User: Which surface does the binder cover on this target, a thioredoxin-like fold domain-containing protein from Actinomycetota?

Target: MTSGSGDLGSAPLPPLCTDDHVRGPATGSAVIEYADFECPFCAALHLRLKDRPLHVAFRHFPVRSSHPRAWAAACAAEAAALQGKFWEMHDSLFGDQGRLEDPHLWARAAALGIDLERFDSDRRSDAVSERVRRDFQAGVRAGVVTTPTLFADAQMHAGRIDSATLDALALAERTAR

Starting binder, a 63-residue minibinder: MTLEEFAKKVKADSLEELKKIDEFDDIKTFEKLKKRFLDKGFSYSDSHKSAIEIYIVLADKAN

Co-folded model of the target and the binder:
Amino acid sequence: MTSGSGDLGSAPLPPLCTDDHVRGPATGSAVIEYADFECPFCAALHLRLKDRPLHVAFRHFPVRSSHPRAWAAACAAEAAALQGKFWEMHDSLFGDQGRLEDPHLWARAAALGIDLERFDSDRRSDAVSERVRRDFQAGVRAGVVTTPTLFADAQMHAGRIDSATLDALALAERTAR
Amino acid sequence: MTLEEFAKKVKADSLEELKKIDEFDDIKTFEKLKKRFLDKGFSYSDSHKSAIEIYIVLADKAN
């Protein structure tokens, strides 16, 4: 019987999937982020990541017990993704975490120029909710307990993921390859 | 006082306070920052955004 997950020395890295939302310079190794659109520390990480040459895969980890709008925001991002606007909605949601109610989600979709009737239908669909649930369940199995959590260089980084940590990750990837 | 002017004051004051603490608590720091903006009368959205921006600076200094 293999040991369970959660041991840093033996915990497996979550694998990249072909349908992961990825952005950043192609020259960096992918860093896998589990995050919650209502978590203020995820918004802090978002701001720190913007200016760094890191290749980031984003995965949903909505903490529904603490963040009543996190699930709906994740579904809005996935609905936008179905119209090619994942990262734009992602940035919009983190840019104003004080406005995550349904009228605010509609206004963001309108500003992005996506089809609103389709957006409204998709964000309530089983397909979108299953994608969000898939990410959440994968995060739990990978040992995610708080947001944000980053997986990089065979390590899990959780809690305070500050600028020095991100600078070290960016440098390590450049020097390793 | 504008949001920008108040944010500069809160940041400066918070950096001085940081010198006096033994342990940096991310949640308490963020909530305290947000409360300062709310108590001054700024909107929830402006208070939340400003608190995030200042928290980043404090957290980086606290490492």

Expert: It covers the target's helical stretch from P40 to R48, a loop around D96 and Q97, and the region from R160 to S163, mostly using its own second and third helices. All structures and binding changes here are computed, not measured. Each round edits the parent, the best binder so far.

User: Binder I52, in helix 3, rests on target A43 and A44. Is the target predicted to be bound less tightly after I52V?

Expert: Yes, less tightly, and the binder's placement becomes uncertain. Valine is one carbon shorter and may not reach these small alanines as well.

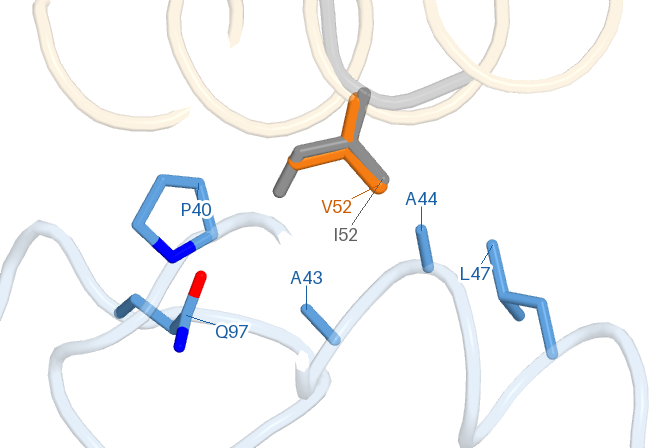
I52V near target A43 and A44, with the old side chain gray, the new one orange and target residues blue. Here and below, any dashes link polar atoms that lie close in one sampled model; a bond that most other predictions lack is treated as absent in the text.

User: Binder A59, also in helix 3, touches target R160. Quick check on A59V: predicted gain, loss or wash?

Expert: Loss, with no reliable docking. A branched, greasy side chain may fit poorly beside the target's arginines.

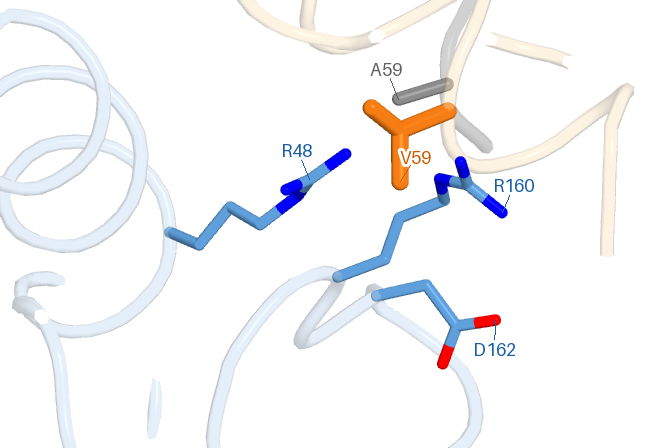
A59V with target R48, R160 and D162.

User: Take that same alanine against target R160. After A59S, does predicted binding go down?

Expert: No, it goes up sharply. Serine keeps the R160 contact and adds a hydrogen bond to target R48, probably because it offers a hydroxyl with little extra bulk. A59S enters the parent.

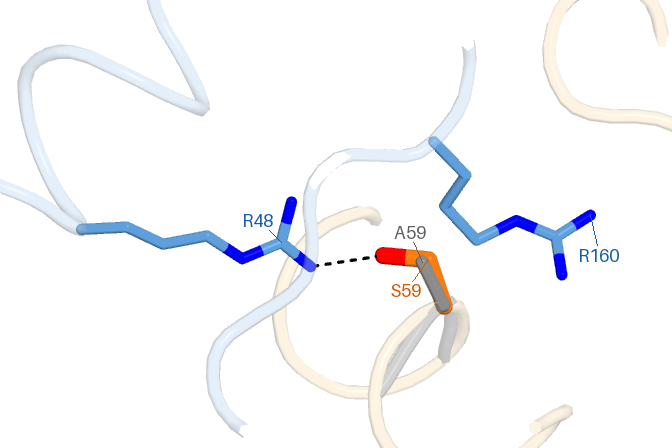
A59S with target R48 and R160.

User: In this parent, binder I52 still lies on target A43 and A44. Does I52V loosen the modelled hold here?

Expert: Yes, greatly. Valine touches both alanines, so the contacts alone don't explain the drop; the fit may be less snug.

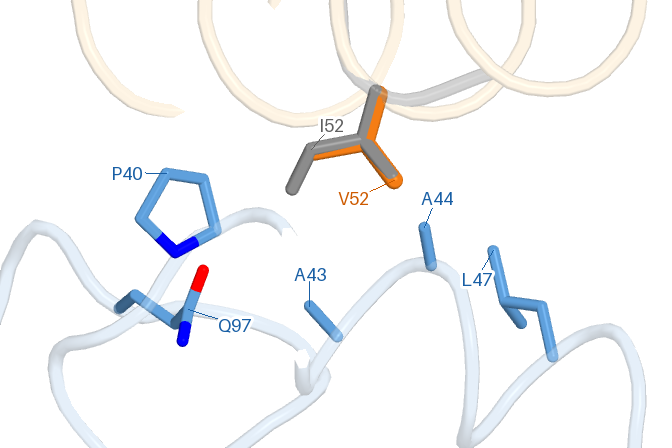
I52V with target P40, A43, A44, L47 and Q97.

User: Binder D60, late in helix 3, forms a salt bridge with target R48, touches and hydrogen-bonds to S163, and sits near the like-charged D162. Is D60E a predicted gain, loss or wash?

Expert: A loss. Glutamate keeps the bridge and hydrogen bonds but no longer nestles against S163. Binder S45 gains contact with target R99, while binder I56 loses its backbone hydrogen bond to R48 and S59 leaves R160. The longer acid seems to shift the helix.

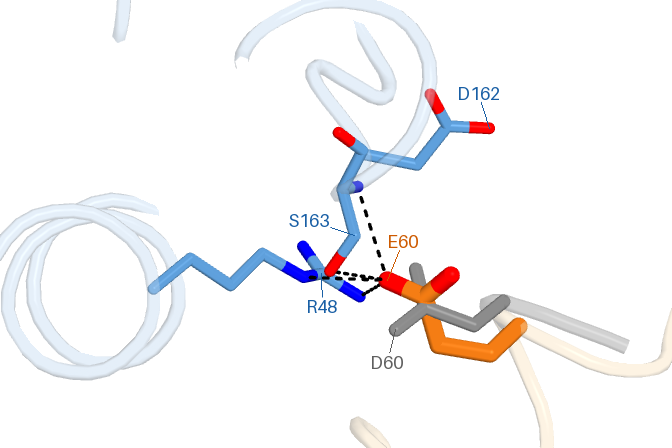
D60E with target R48, D162 and S163.

User: Binder S59 hydrogen-bonds to target R48 and touches R160. After S59L, does computed binding fall?

Expert: Yes, steeply, and no dependable arrangement emerges. Leucine cannot make that hydrogen bond and, like valine, is probably too bulky.

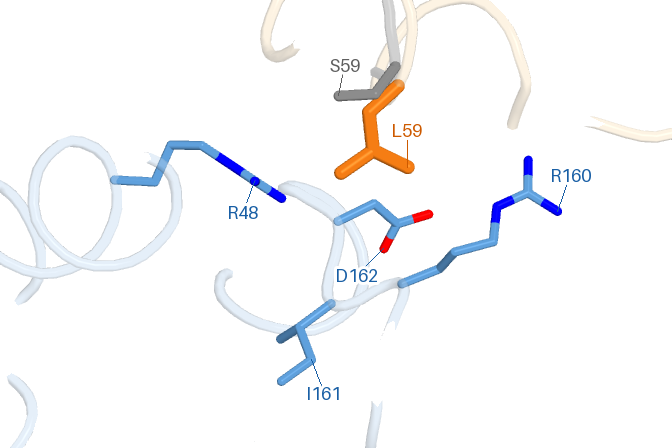
S59L with target R48, R160, I161 and D162.

User: Binder D60 pairs with target R48 and S163, close to D162. Do the predictions show weaker binding after D60K?

Expert: Yes, much weaker, with the docking left in doubt. Lysine might suit D162, but it replaces attraction to R48 with likely repulsion.

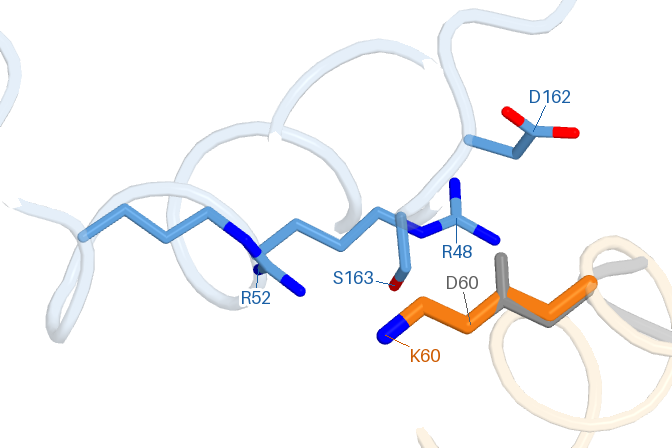
D60K laid onto the parent's pose, with target R48, R52, D162 and S163.

User: Binder F24, in a loop, leans on target R160 and makes a backbone hydrogen bond to it. F24D: predicted gain, loss or wash?

Expert: A large loss, without a trustworthy placement. An acid could pair with arginine, but the ring's broad surface, or its support of the loop, apparently matters more.

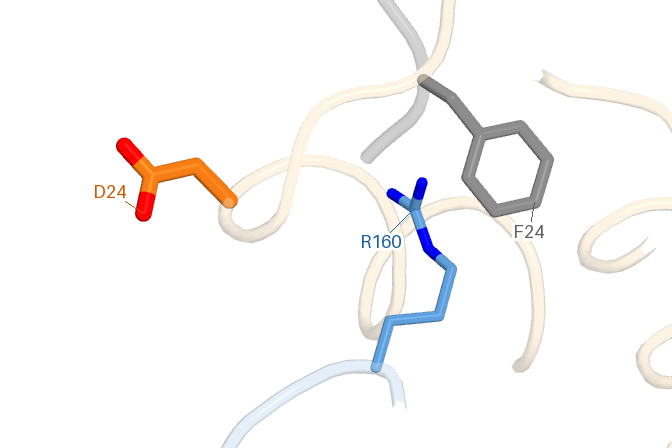
F24D laid onto the parent's pose, with target R160.

User: Back to binder D60 and its links to target R48 and S163. Does predicted binding drop with D60G?

Expert: Yes, a long way, and the complex is poorly defined. Glycine removes the carboxylate and may also loosen the helix.

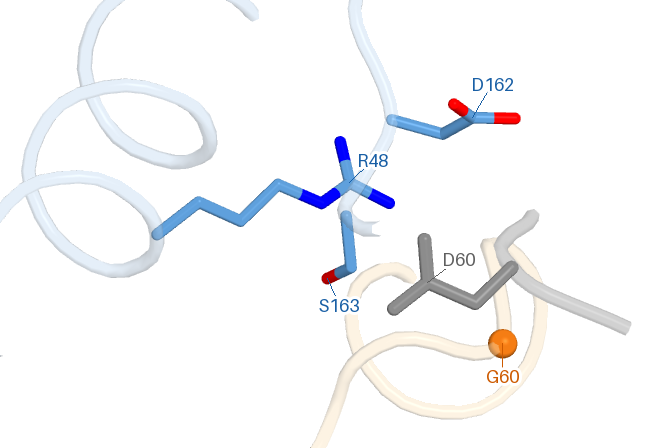
D60G laid onto the parent's pose, with target R48, D162 and S163.

User: Binder I52 covers target A43 and A44. Should we expect a looser hold after I52K?

Expert: Yes, far looser in the prediction, with no clear binding position. Lysine probably puts a charge against a nonpolar patch that cannot compensate for it.

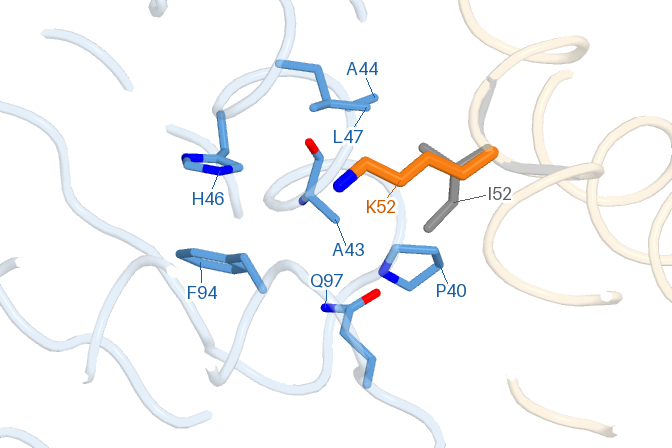
I52K laid onto the parent's pose, with target P40, A43, A44, H46, L47, F94 and Q97.

User: And I52T, over those same target alanines: computed gain, loss or wash?

Expert: A heavy loss, again with uncertain docking. Threonine is both shorter and more polar. Together, the variants suggest this spot needs isoleucine's reach and hydrophobicity.

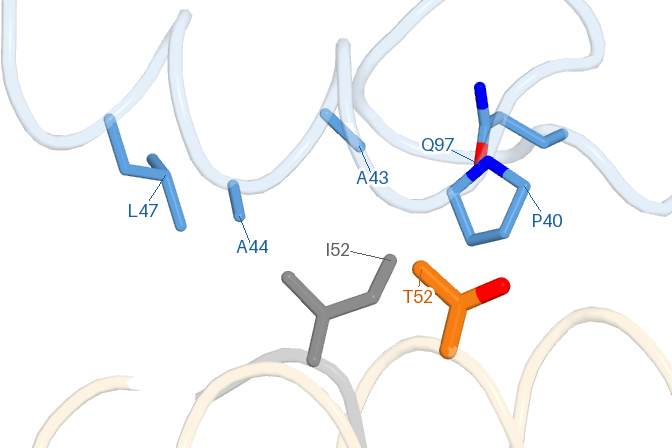
I52T with target P40, A43, A44, L47 and Q97.

User: Binder F30, in helix 2, sits against target P40 and F41. After F30N, does modelled binding decline?

Expert: Yes, sharply, and the binder finds no convincing seat. A small polar amide likely cannot replace an aromatic face against those two rings.

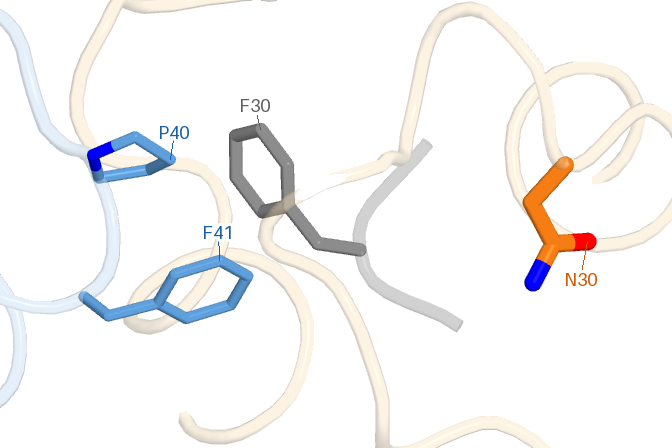
F30N laid onto the parent's pose, with target P40 and F41.

User: In the parent, binder S45 in helix 3 hydrogen-bonds to target D96 and R99. Is the predicted grip weaker after S45Q?

Expert: Yes, much weaker, and the placement is unreliable. Glutamine can also form hydrogen bonds, but may be too long this close to the target's loop.

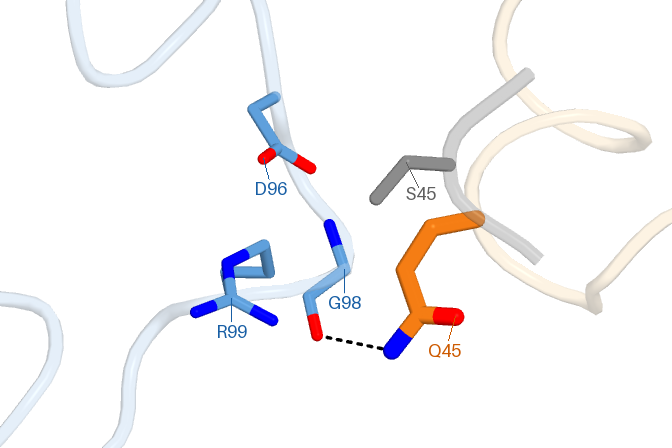
S45Q with target D96, G98 and R99.

User: Binder D60 still bonds to target R48 and S163. Quick check on D60R: predicted gain, loss or wash?

Expert: A large loss, with no settled arrangement. As with lysine, a positive charge facing R48 is the likely problem.

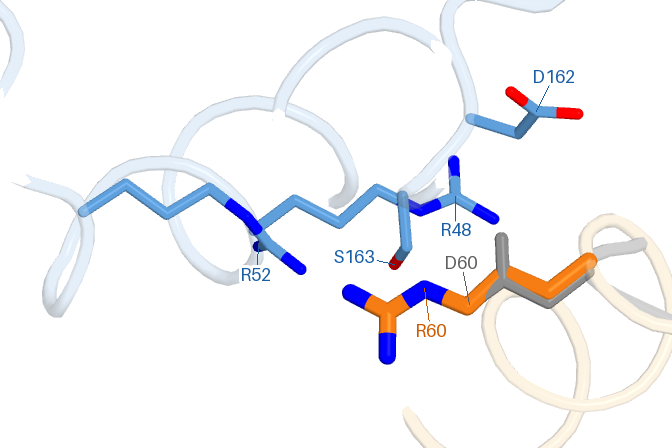
D60R laid onto the parent's pose, with target R48, R52, D162 and S163.

User: Binder Y55, in helix 3, lies against target F41 and A44. Does Y55L lower computed binding?

Expert: Yes, by a lot, leaving the docking doubtful. Leucine is hydrophobic, but probably lacks the reach and flat ring that suit F41.

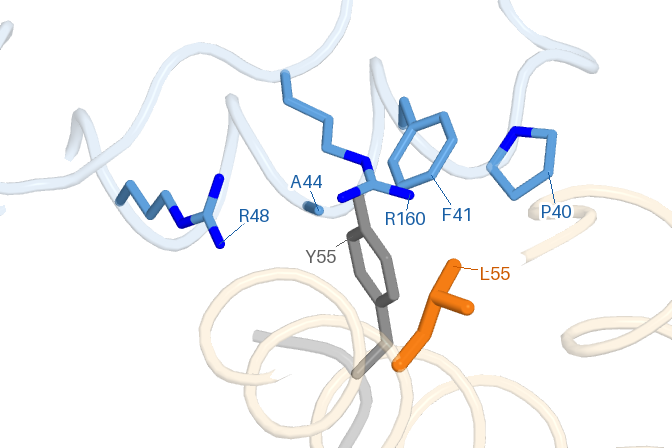
Y55L with target P40, F41, A44, R48 and R160.

User: Binder L18, in helix 1, has no steady contact with the target. Will predicted binding be less tight after L18A?

Expert: No, tighter. Alanine makes no lasting contact either, so the interface doesn't explain this; the binder's own helices may settle differently. L18A joins A59S in the parent.

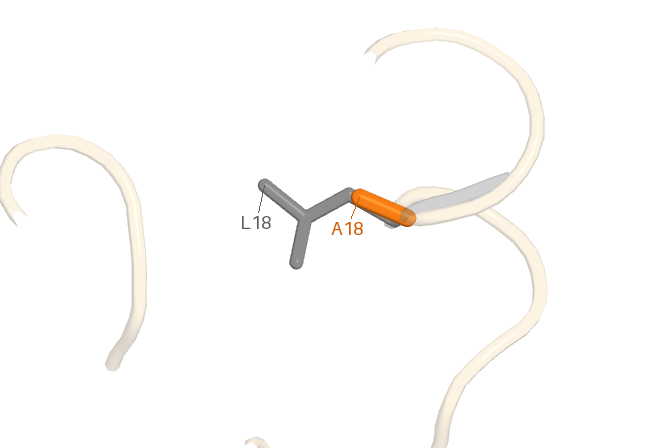
L18A, with no target residue close enough to draw.

User: Binder I27, in helix 2, touches target F41. I27R: predicted gain, loss or wash?

Expert: Gain. Arginine also touches F41, and no new partner accounts for the improvement. Its long stem may cover the ring while its charged tip stays in water. I27R is carried forward too.

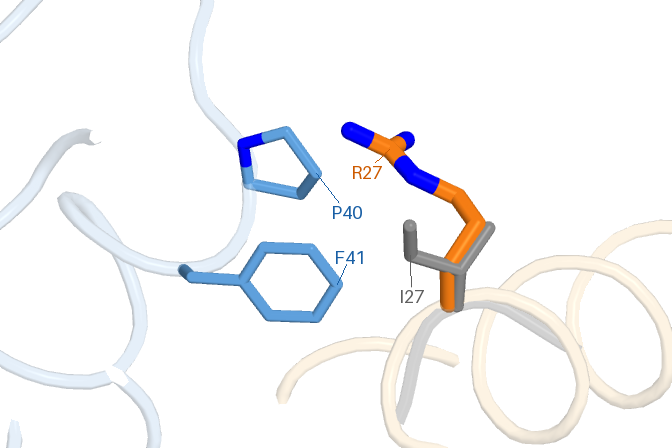
I27R with target P40 and F41.

User: Binder S59 retains its hydrogen bond to target R48 and its contact with R160. After S59D, does predicted binding go down?

Expert: Yes, far down. Aspartate forms a salt bridge with R48 but loses the R160 contact, and binder F24 loses its backbone hydrogen bond to R160. The larger, charged group may displace that arginine at a cost the bridge cannot repay.

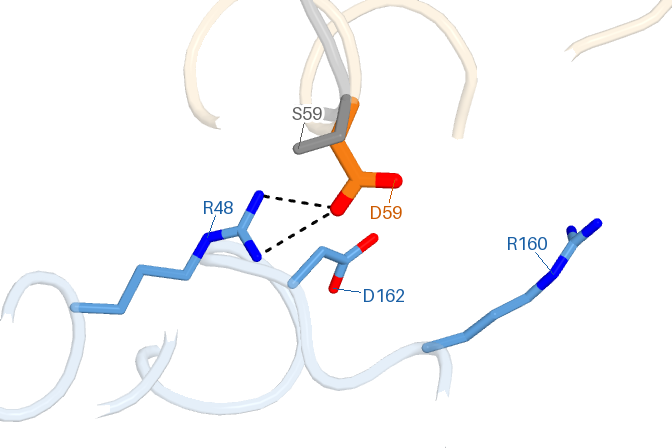
S59D with target R48, R160 and D162.

User: Binder I56, in helix 3, meets target A44, L47 and R48, with a backbone hydrogen bond to R48. Is the modelled hold looser after I56Y?

Expert: Yes, looser. Tyrosine keeps the L47 and R48 interactions, and binder S45 and D60 gain close contact with target R99 and R48, respectively. But positions 56 and 52 both lose target A44, suggesting the large ring props the helix away from it.

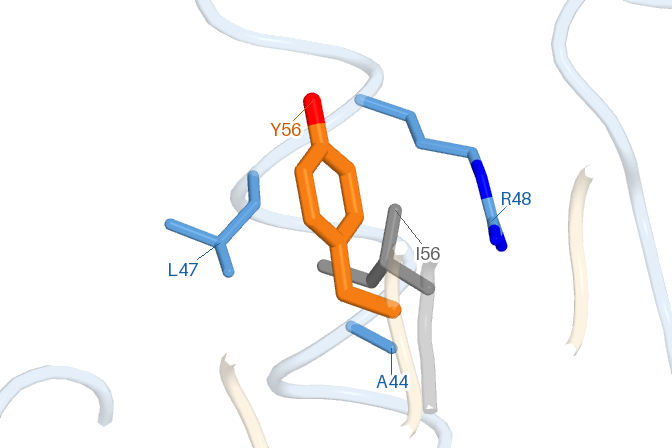
I56Y with target A44, L47 and R48.

User: Which design is best overall?

Expert: The one carrying L18A+I27R+A59S. It is predicted to bind far better than the start, with a confidently modelled interface.

Final binder: MTLEEFAKKVKADSLEEAKKIDEFDDRKTFEKLKKRFLDKGFSYSDSHKSAIEIYIVLSDKAN

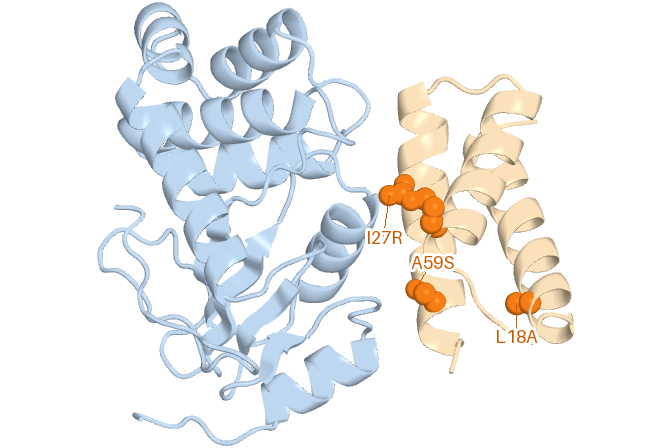
The final complex, with the target pale blue, the binder pale orange and side chains differing from the start as orange spheres.

User: So what does this target want from a binder?

Expert: The predictions favor a closely fitted hydrophobic center: binder F30 and Y55 as aromatics against target F41, and isoleucines at 52 and 56 across A43, A44 and L47. Beside F41, arginine is preferred to isoleucine at 27, and away from the interface, alanine to leucine at 18.

Around that center, they favor short polar side chains: binder S59 and D60 for target R48, with D60 also holding S163, and S45 for D96. Target R160 is held by binder F24 and S59, plus a salt bridge from D26, which no round tests.

They disfavor replacing the rings at 24, 30 and 55 with smaller groups, shorter or polar residues at 52, and extra bulk at 45 or 56. At 59, avoid larger side chains, even an acid that gains a salt bridge; at 60, avoid a positive charge, glycine or a longer acid.